Designing a minibinder against a CBM-cenC domain-containing protein from Hymenobacter

Target sequence: MTLSVTRFAWLAVAALPLVAGCSKTEEKVAPANLITQNDFENLYGWVSATPSLTTEKAHSGRYSVKVSKDVEYGISYISLLGKASASRVQKLNVSGWVMTADPKSTASIVVQVMNPAQGNQQVFWDNIDLKKEVTKANEWTEVKKEFTLPANVEAGHELRVYMWRSGSDQPTYLDDLTITKGE

Starting binder sequence: QNLDIPELFRVLRERLGDEELLSELTTAMGEASQEAKNEVMREFADAIERGDDAELRRISREFIEEHQ

All structures here are computed models, and the binding outcomes drawn from them are predictions rather than measurements.

1. The binder's Ile5, in helix 1, packs against the target's Gln122, Trp125 and Trp164, and its backbone hydrogen-bonds to Gln122. Leu22, in helix 2, only grazes the target's Gly167. What happens to predicted binding in the I5L/L22R variant? It likely falls sharply, and the binder can no longer be placed reliably. Leucine may fit the tryptophans less well, or arginine may be awkward at position 22, but the effects cannot be separated. The starting design remains the running best.

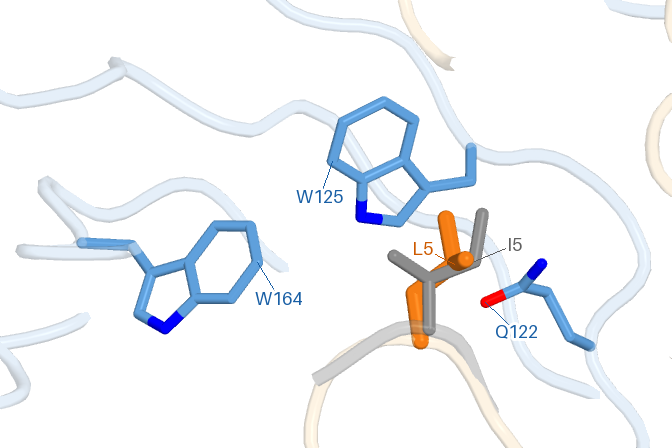
I5L overlaid on the earlier design's pose, with the old side chain in gray, the new one in orange and the target's Gln122, Trp125 and Trp164 in blue. Each close-up shows one of several predicted models, with close polar atoms joined by dashes; the text goes by what most predictions agree on, which may be fewer bonds.

2. The binder's Thr26, in helix 2, rests on the target's Ser166 and hydrogen-bonds to it. Gln34, in helix 3, lies against the target's Phe124 and bonds to the backbone of Trp125. Could T26F/Q34M cost the binder some of its modelled grip? Yes, the predicted grip loosens greatly, leaving no convincing complex. Phenylalanine may be too bulky, and methionine cannot reproduce glutamine's hydrogen bond. Either could be responsible, and neither is kept.

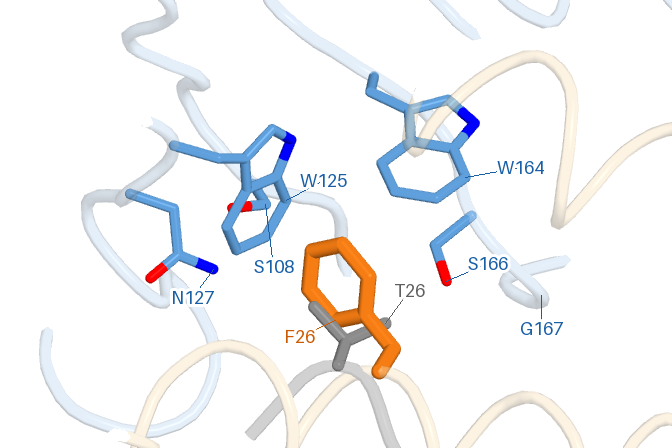
T26F with the target's Trp125, Asn127, Trp164 and Ser166.

3. Lys37, in the binder's helix 3, lies against the target's Trp125. What would you expect if K37R were modelled against the target? Expect weaker binding, with the binder's position now uncertain. The positive charge survives, so the difficulty may be shape: arginine's broad, flat tip might not fit where lysine's slender chain does. Lysine stays.

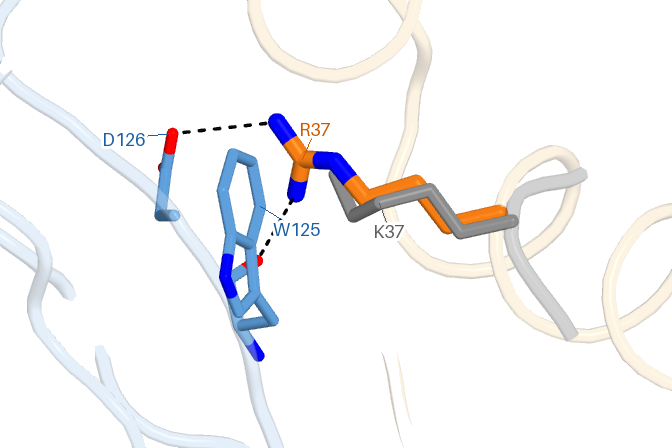
K37R beside the target's Trp125 and Asp126.

4. Gly30, in the binder's helix 2, makes only faint contact with the target's Trp125, Asp126 and Asn127. What happens to predicted binding in the G30Q variant? It likely drops a long way, and no dependable pose emerges. Glycine's lack of a side chain probably lets the helix lie close to this target strand, where glutamine would get in the way. The running best is unchanged.

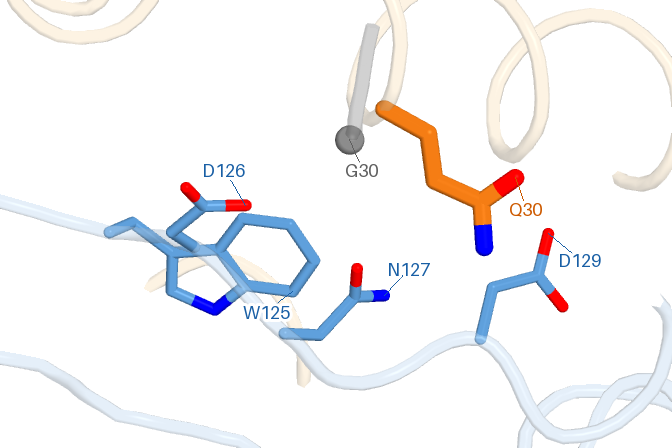
G30Q near the target's Trp125, Asp126, Asn127 and Asp129.

5. T26V replaces the hydroxyl of the binder's Thr26, which hydrogen-bonds to the target's Ser166, with a methyl group. Could that cost the binder some of its modelled grip? No, the predicted grip tightens. Val26 packs against the target's Thr106 and Trp164, and the binder's Asn2 gains a hydrogen bond to the backbone of the target's Gly119. Valine is about the size of threonine, so this spot seems to reward compact nonpolar packing more than the hydrogen bond. This variant becomes the running best.

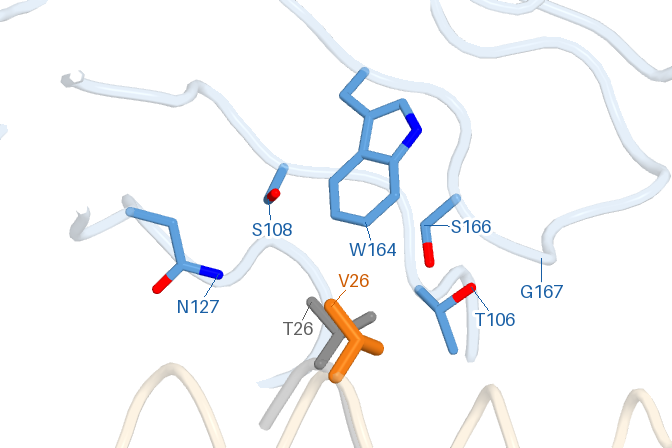
T26V among the target's Thr106, Trp164, Ser166 and Gly167.

6. Next along helix 2, the binder's Thr27 hydrogen-bonds to the target's Lys131. What would you expect if T27I were applied to the running best? Expect much weaker binding. Ile27 merely brushes the target's Asp129 and Lys131, and although the binder's Ile5 gains packing on the target's Gln122, Asn2 loses its bond to the target's Gly119. Unlike its neighbor, position 27 faces charged residues, which probably offer a nonpolar side chain little in return for the lost hydrogen bond. Threonine stays.

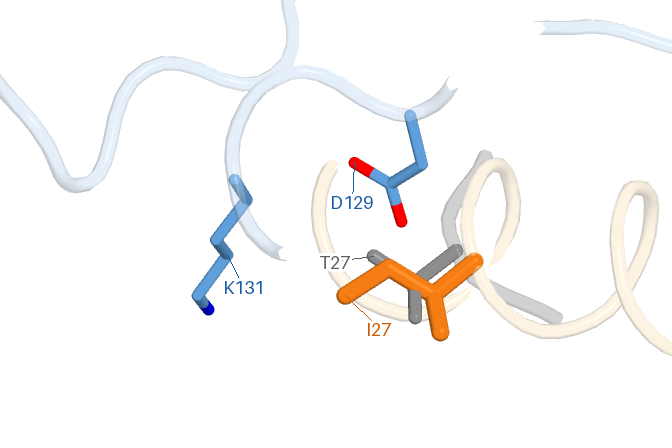
T27I facing the target's Asp129 and Lys131.

7. In the running best, the binder's Ser23, in helix 2, hardly reaches the target's Thr106, and Asn38, in helix 3, has no lasting contact with the target. What happens to predicted binding in the S23N/N38D variant? It likely goes up. Asn23 packs on Thr106 and Asp38 stays clear of the target, while the binder's Arg13 loses a hydrogen bond to the backbone of the target's Ser166. Asparagine's extra reach may help, but the added negative charge at position 38 could matter too. Both substitutions join the running best.

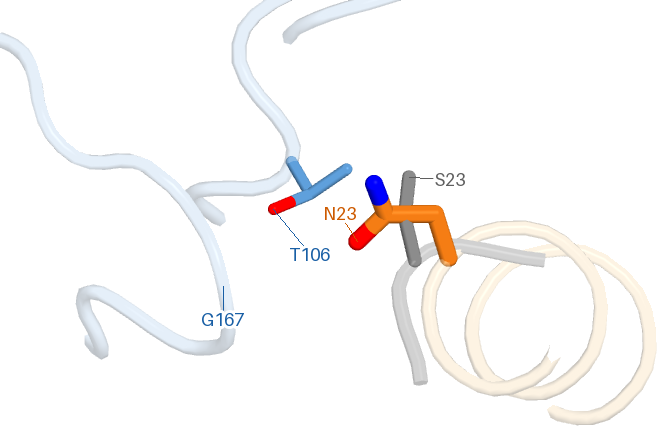
S23N next to the target's Thr106 and Gly167.

8. The binder's Thr27 still bonds to the target's Lys131, and Lys37 now both packs on the target's Trp125 and hydrogen-bonds to its backbone. Could T27H/K37I cost the binder some of its modelled grip? Yes, the predicted loss is large. His27 bonds to the target's Asp129 and leans on Lys132, but Ile37 only skims the target's Gln122 and Trp125. Losing lysine's reach is a plausible cause, though histidine may share the blame. Both are dropped.

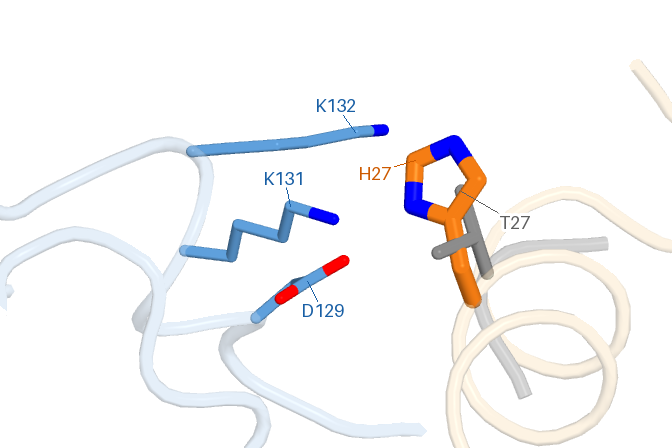
T27H with the target's Asp129, Lys131 and Lys132.

9. The binder's Asn23 sits against the target's Thr106. What would you expect if N23I were modelled in its place? Expect far weaker binding. Ile23 still packs on Thr106, and the binder's Arg13 regains its bond to the backbone of the target's Ser166, so the contacts do not explain the decline. A polar side chain may simply suit this position better. Asparagine is retained.

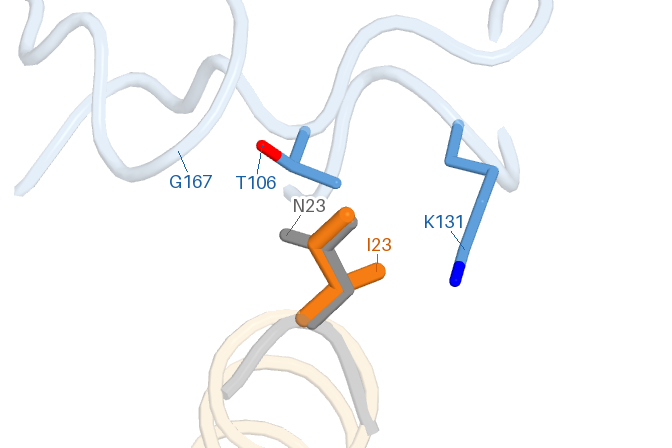
N23I near the target's Thr106, Lys131 and Gly167.

10. Asp4, in the binder's opening loop, hydrogen-bonds to the target's Gln112 and nestles against Met114 and Gln122. What happens to predicted binding in the D4K variant? It likely goes down steeply, with no trustworthy arrangement of the two proteins. Lysine is longer, oppositely charged and unable to accept a hydrogen bond through its side chain, any of which could unseat the loop. Aspartate stays.

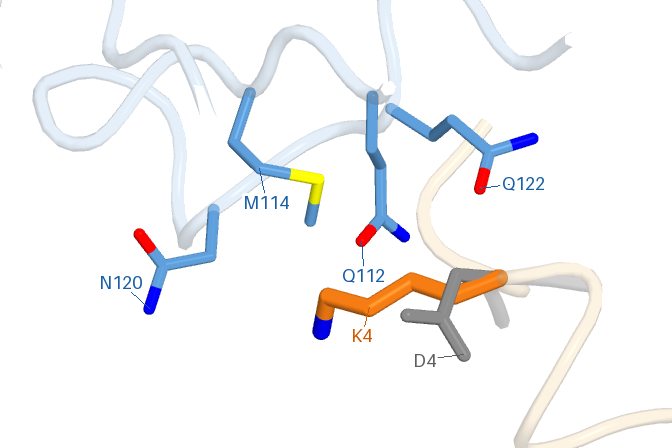
D4K among the target's Gln112, Met114, Asn120 and Gln122.

11. Arg13, in the binder's helix 1, has only glancing contact with the target's Ser166 and Gly167 in the running best. Could R13I cost the binder some of its modelled grip? Yes, the predicted grip weakens severely, and the pose becomes doubtful. Such light contacts do not account for so large an effect. Arginine may matter through its charge or its support of the helix, and it remains in place.

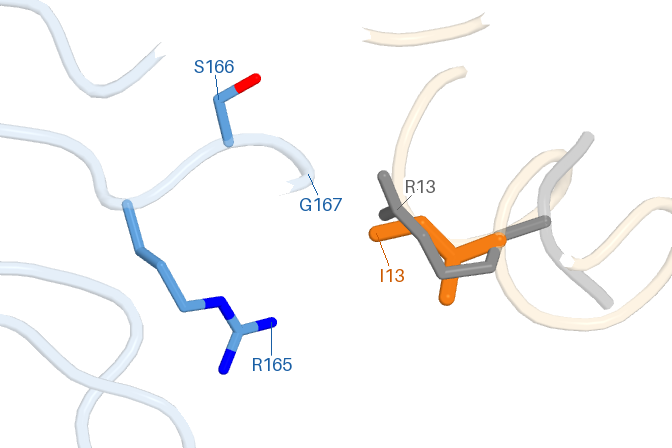
R13I beside the target's Arg165, Ser166 and Gly167.

12. K37V shortens the binder's Lys37, which rests on the target's Trp125 and bonds to its backbone. What would you expect from modelling this variant? Expect a large loss of binding, with no clear placement on the target. Valine has neither the length nor the amino group to reproduce those contacts. This suggests that K37I could have been harmful by itself in the earlier pair. The running best keeps lysine.

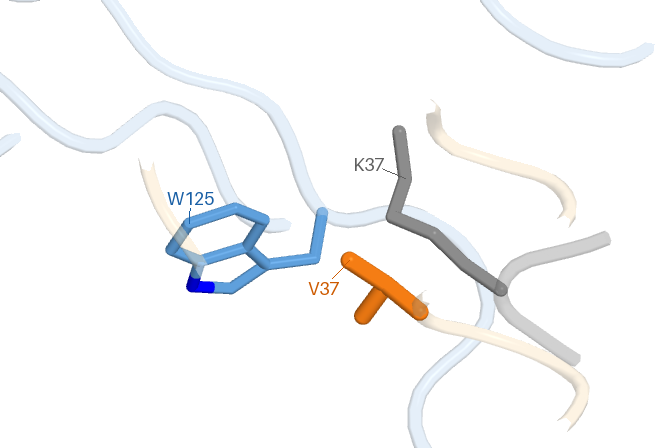
K37V and the target's Trp125.

13. Asn2, in the binder's opening loop, hydrogen-bonds to the backbone of the target's Gln118 and Gly119 and packs on Gln121. The binder's Thr27 bonds to the target's Lys131. What happens to predicted binding in the N2Q/T27S variant? It likely goes down. Gln2 keeps the packing but loses the backbone bonds, while Ser27 bonds to both Asp129 and Lys131 of the target. The longer amide may overshoot its partners, although serine's lack of a methyl group could also count. Neither is carried forward.

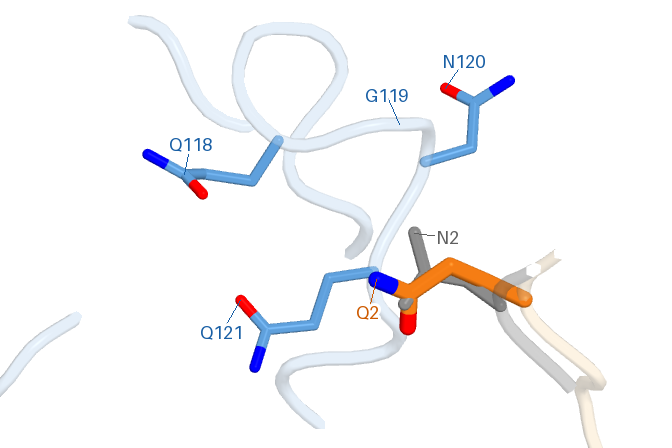
N2Q alongside the target's Gln118, Gly119, Asn120 and Gln121.

14. T27Y swaps the binder's Thr27, the partner of the target's Lys131, for an aromatic residue that also carries a hydroxyl. Could this cost the binder some of its modelled grip? Yes, the predicted grip loosens drastically, and the model offers no credible pose. Tyrosine holds its hydroxyl much farther out, and its ring probably crowds the target. Threonine remains.

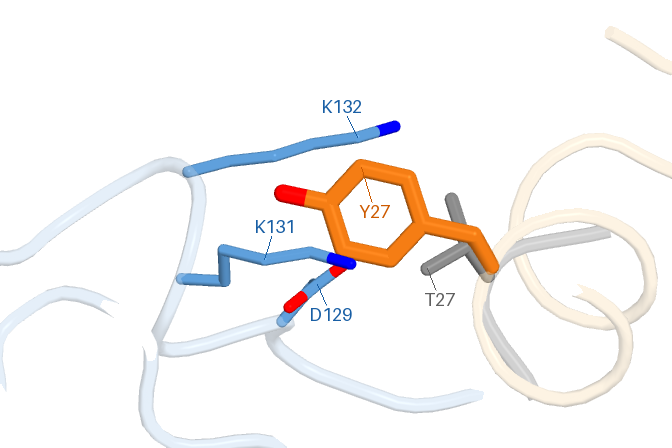
T27Y overlaid on the earlier design's pose, with the target's Asp129, Lys131 and Lys132.

15. In helix 2, the binder's Thr27 bonds to the target's Lys131, and Gly30 lies lightly over the target's Trp125, Asp126 and Asn127. What would you expect if T27N/G30T were modelled? Expect weaker binding. Asn27 preserves the bond to Lys131 and Thr30 adds one to Asn127, but the binder's Met29 loses its packing on Trp125. Even a modest side chain at position 30 may nudge the helix away, though this pair cannot establish that. Both are set aside.

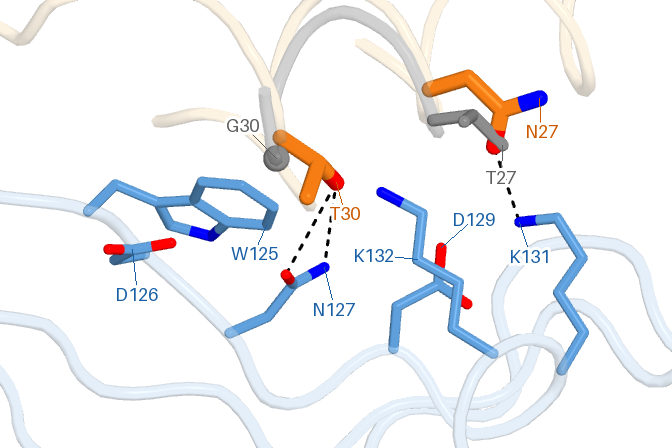
T27N/G30T with the target's Trp125, Asn127, Asp129 and Lys131.

16. Phe9, in the binder's helix 1, packs against the target's Trp164. What happens to predicted binding in the F9H variant? It likely rises a great deal. His9 keeps the contact with Trp164 and also packs on the target's Ser166. Its smaller, more polar ring probably suits a spot where an aromatic side chain borders a polar loop. This variant becomes the running best.

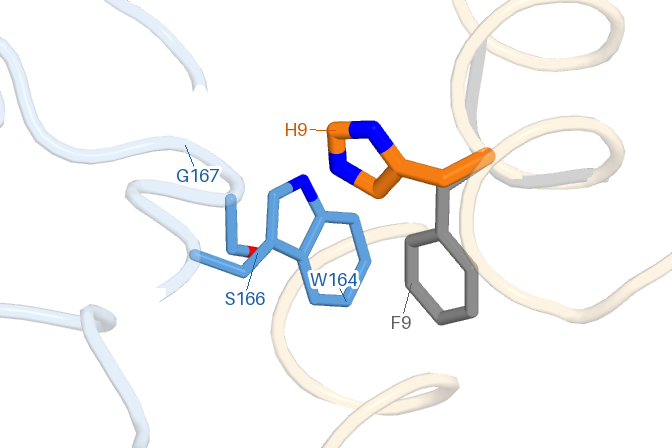
F9H against the target's Trp164, Ser166 and Gly167.

17. G30Y puts a large ring on the binder's Gly30, which lightly touches the target's Trp125, Asp126 and Asn127. Could it cost the binder some of its modelled grip? Yes, predicted binding is far weaker, and the complex cannot be modelled with confidence. As with glutamine and perhaps threonine, there seems to be too little room between helix and strand. Glycine stays.

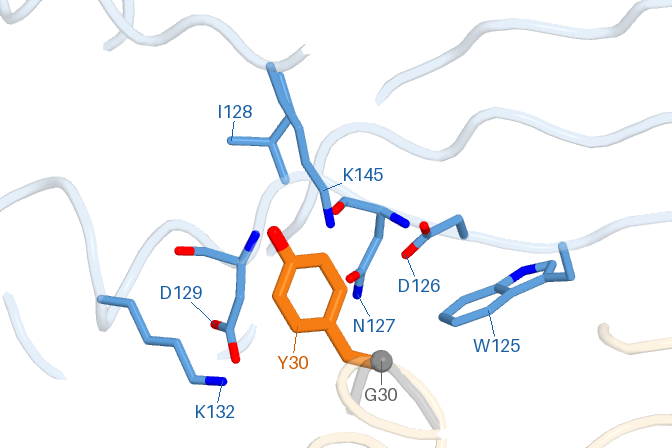
G30Y overlaid on the earlier design's pose, with the target's Trp125, Asp126, Asn127 and Asp129.

18. K37E reverses the charge of the binder's Lys37, which lies on the target's Trp125 and hydrogen-bonds to its backbone. What would you expect if this variant were modelled? Expect much weaker binding, with no well-defined pose. Glutamate cannot donate a hydrogen bond to a backbone carbonyl, and its negative charge is ill suited to a tryptophan ring. Since arginine also fares worse, the position seems to need lysine's shape as well as its charge. The substitution is not kept.

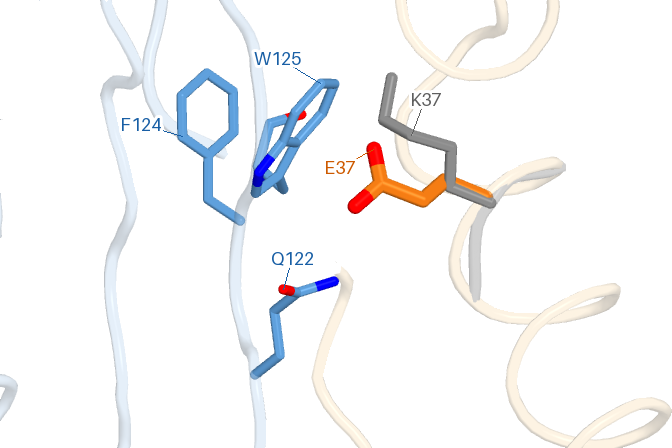
K37E overlaid on the earlier design's pose, with the target's Gln122, Phe124 and Trp125.

The best design overall carries F9H/S23N/T26V/N38D. It is predicted to bind far better than the starting design, and its interface is modelled with confidence.

Final binder sequence: QNLDIPELHRVLRERLGDEELLNELVTAMGEASQEAKDEVMREFADAIERGDDAELRRISREFIEEHQ

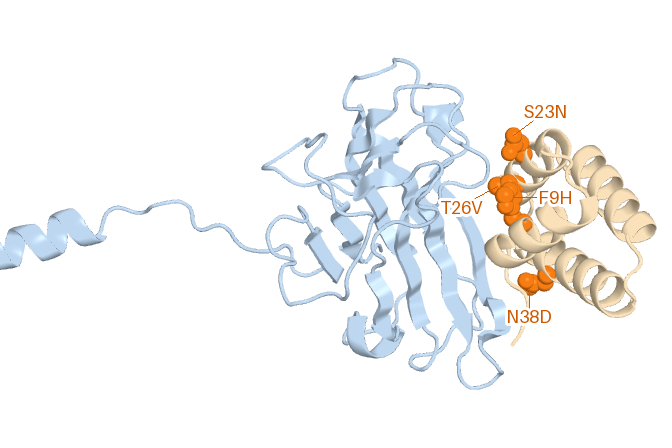
The whole final complex, with the target in pale blue, the binder in pale orange and the side chains that differ from the start as orange spheres.

The predictions favor a binder that covers the target's Trp125 and Trp164 with closely fitted side chains. Trp164 is met by the binder's Pro6, His9 and Val26, with a small polar ring preferred at position 9 and a compact nonpolar group at 26. Trp125 is met by the binder's Ile5, Met29 and Lys37, and its backbone by Gln34 and Lys37. Lysine outperforms every replacement tried at 37, and position 30 appears best left as glycine.

Around this center, the predictions favor mostly short polar residues: the binder's Asn2 at the target's Gln118 backbone, Asp4 at Gln112, Asn23 at Thr106 and Thr27 at Lys131. The binder's Glu31, never varied, forms a salt bridge with the target's Lys132. Arg13 is worth keeping although its role is unclear, and Asp38 is supported only in combination with Asn23.

The models argue against bulk at binder positions 27 and 30, charge reversal at 4 and 37, and isoleucine at 13, 23 and 27. They also caution against judging by hydrogen bonds alone, since Val26 gives one up and improves predicted binding, while several variants form new ones and still fall behind.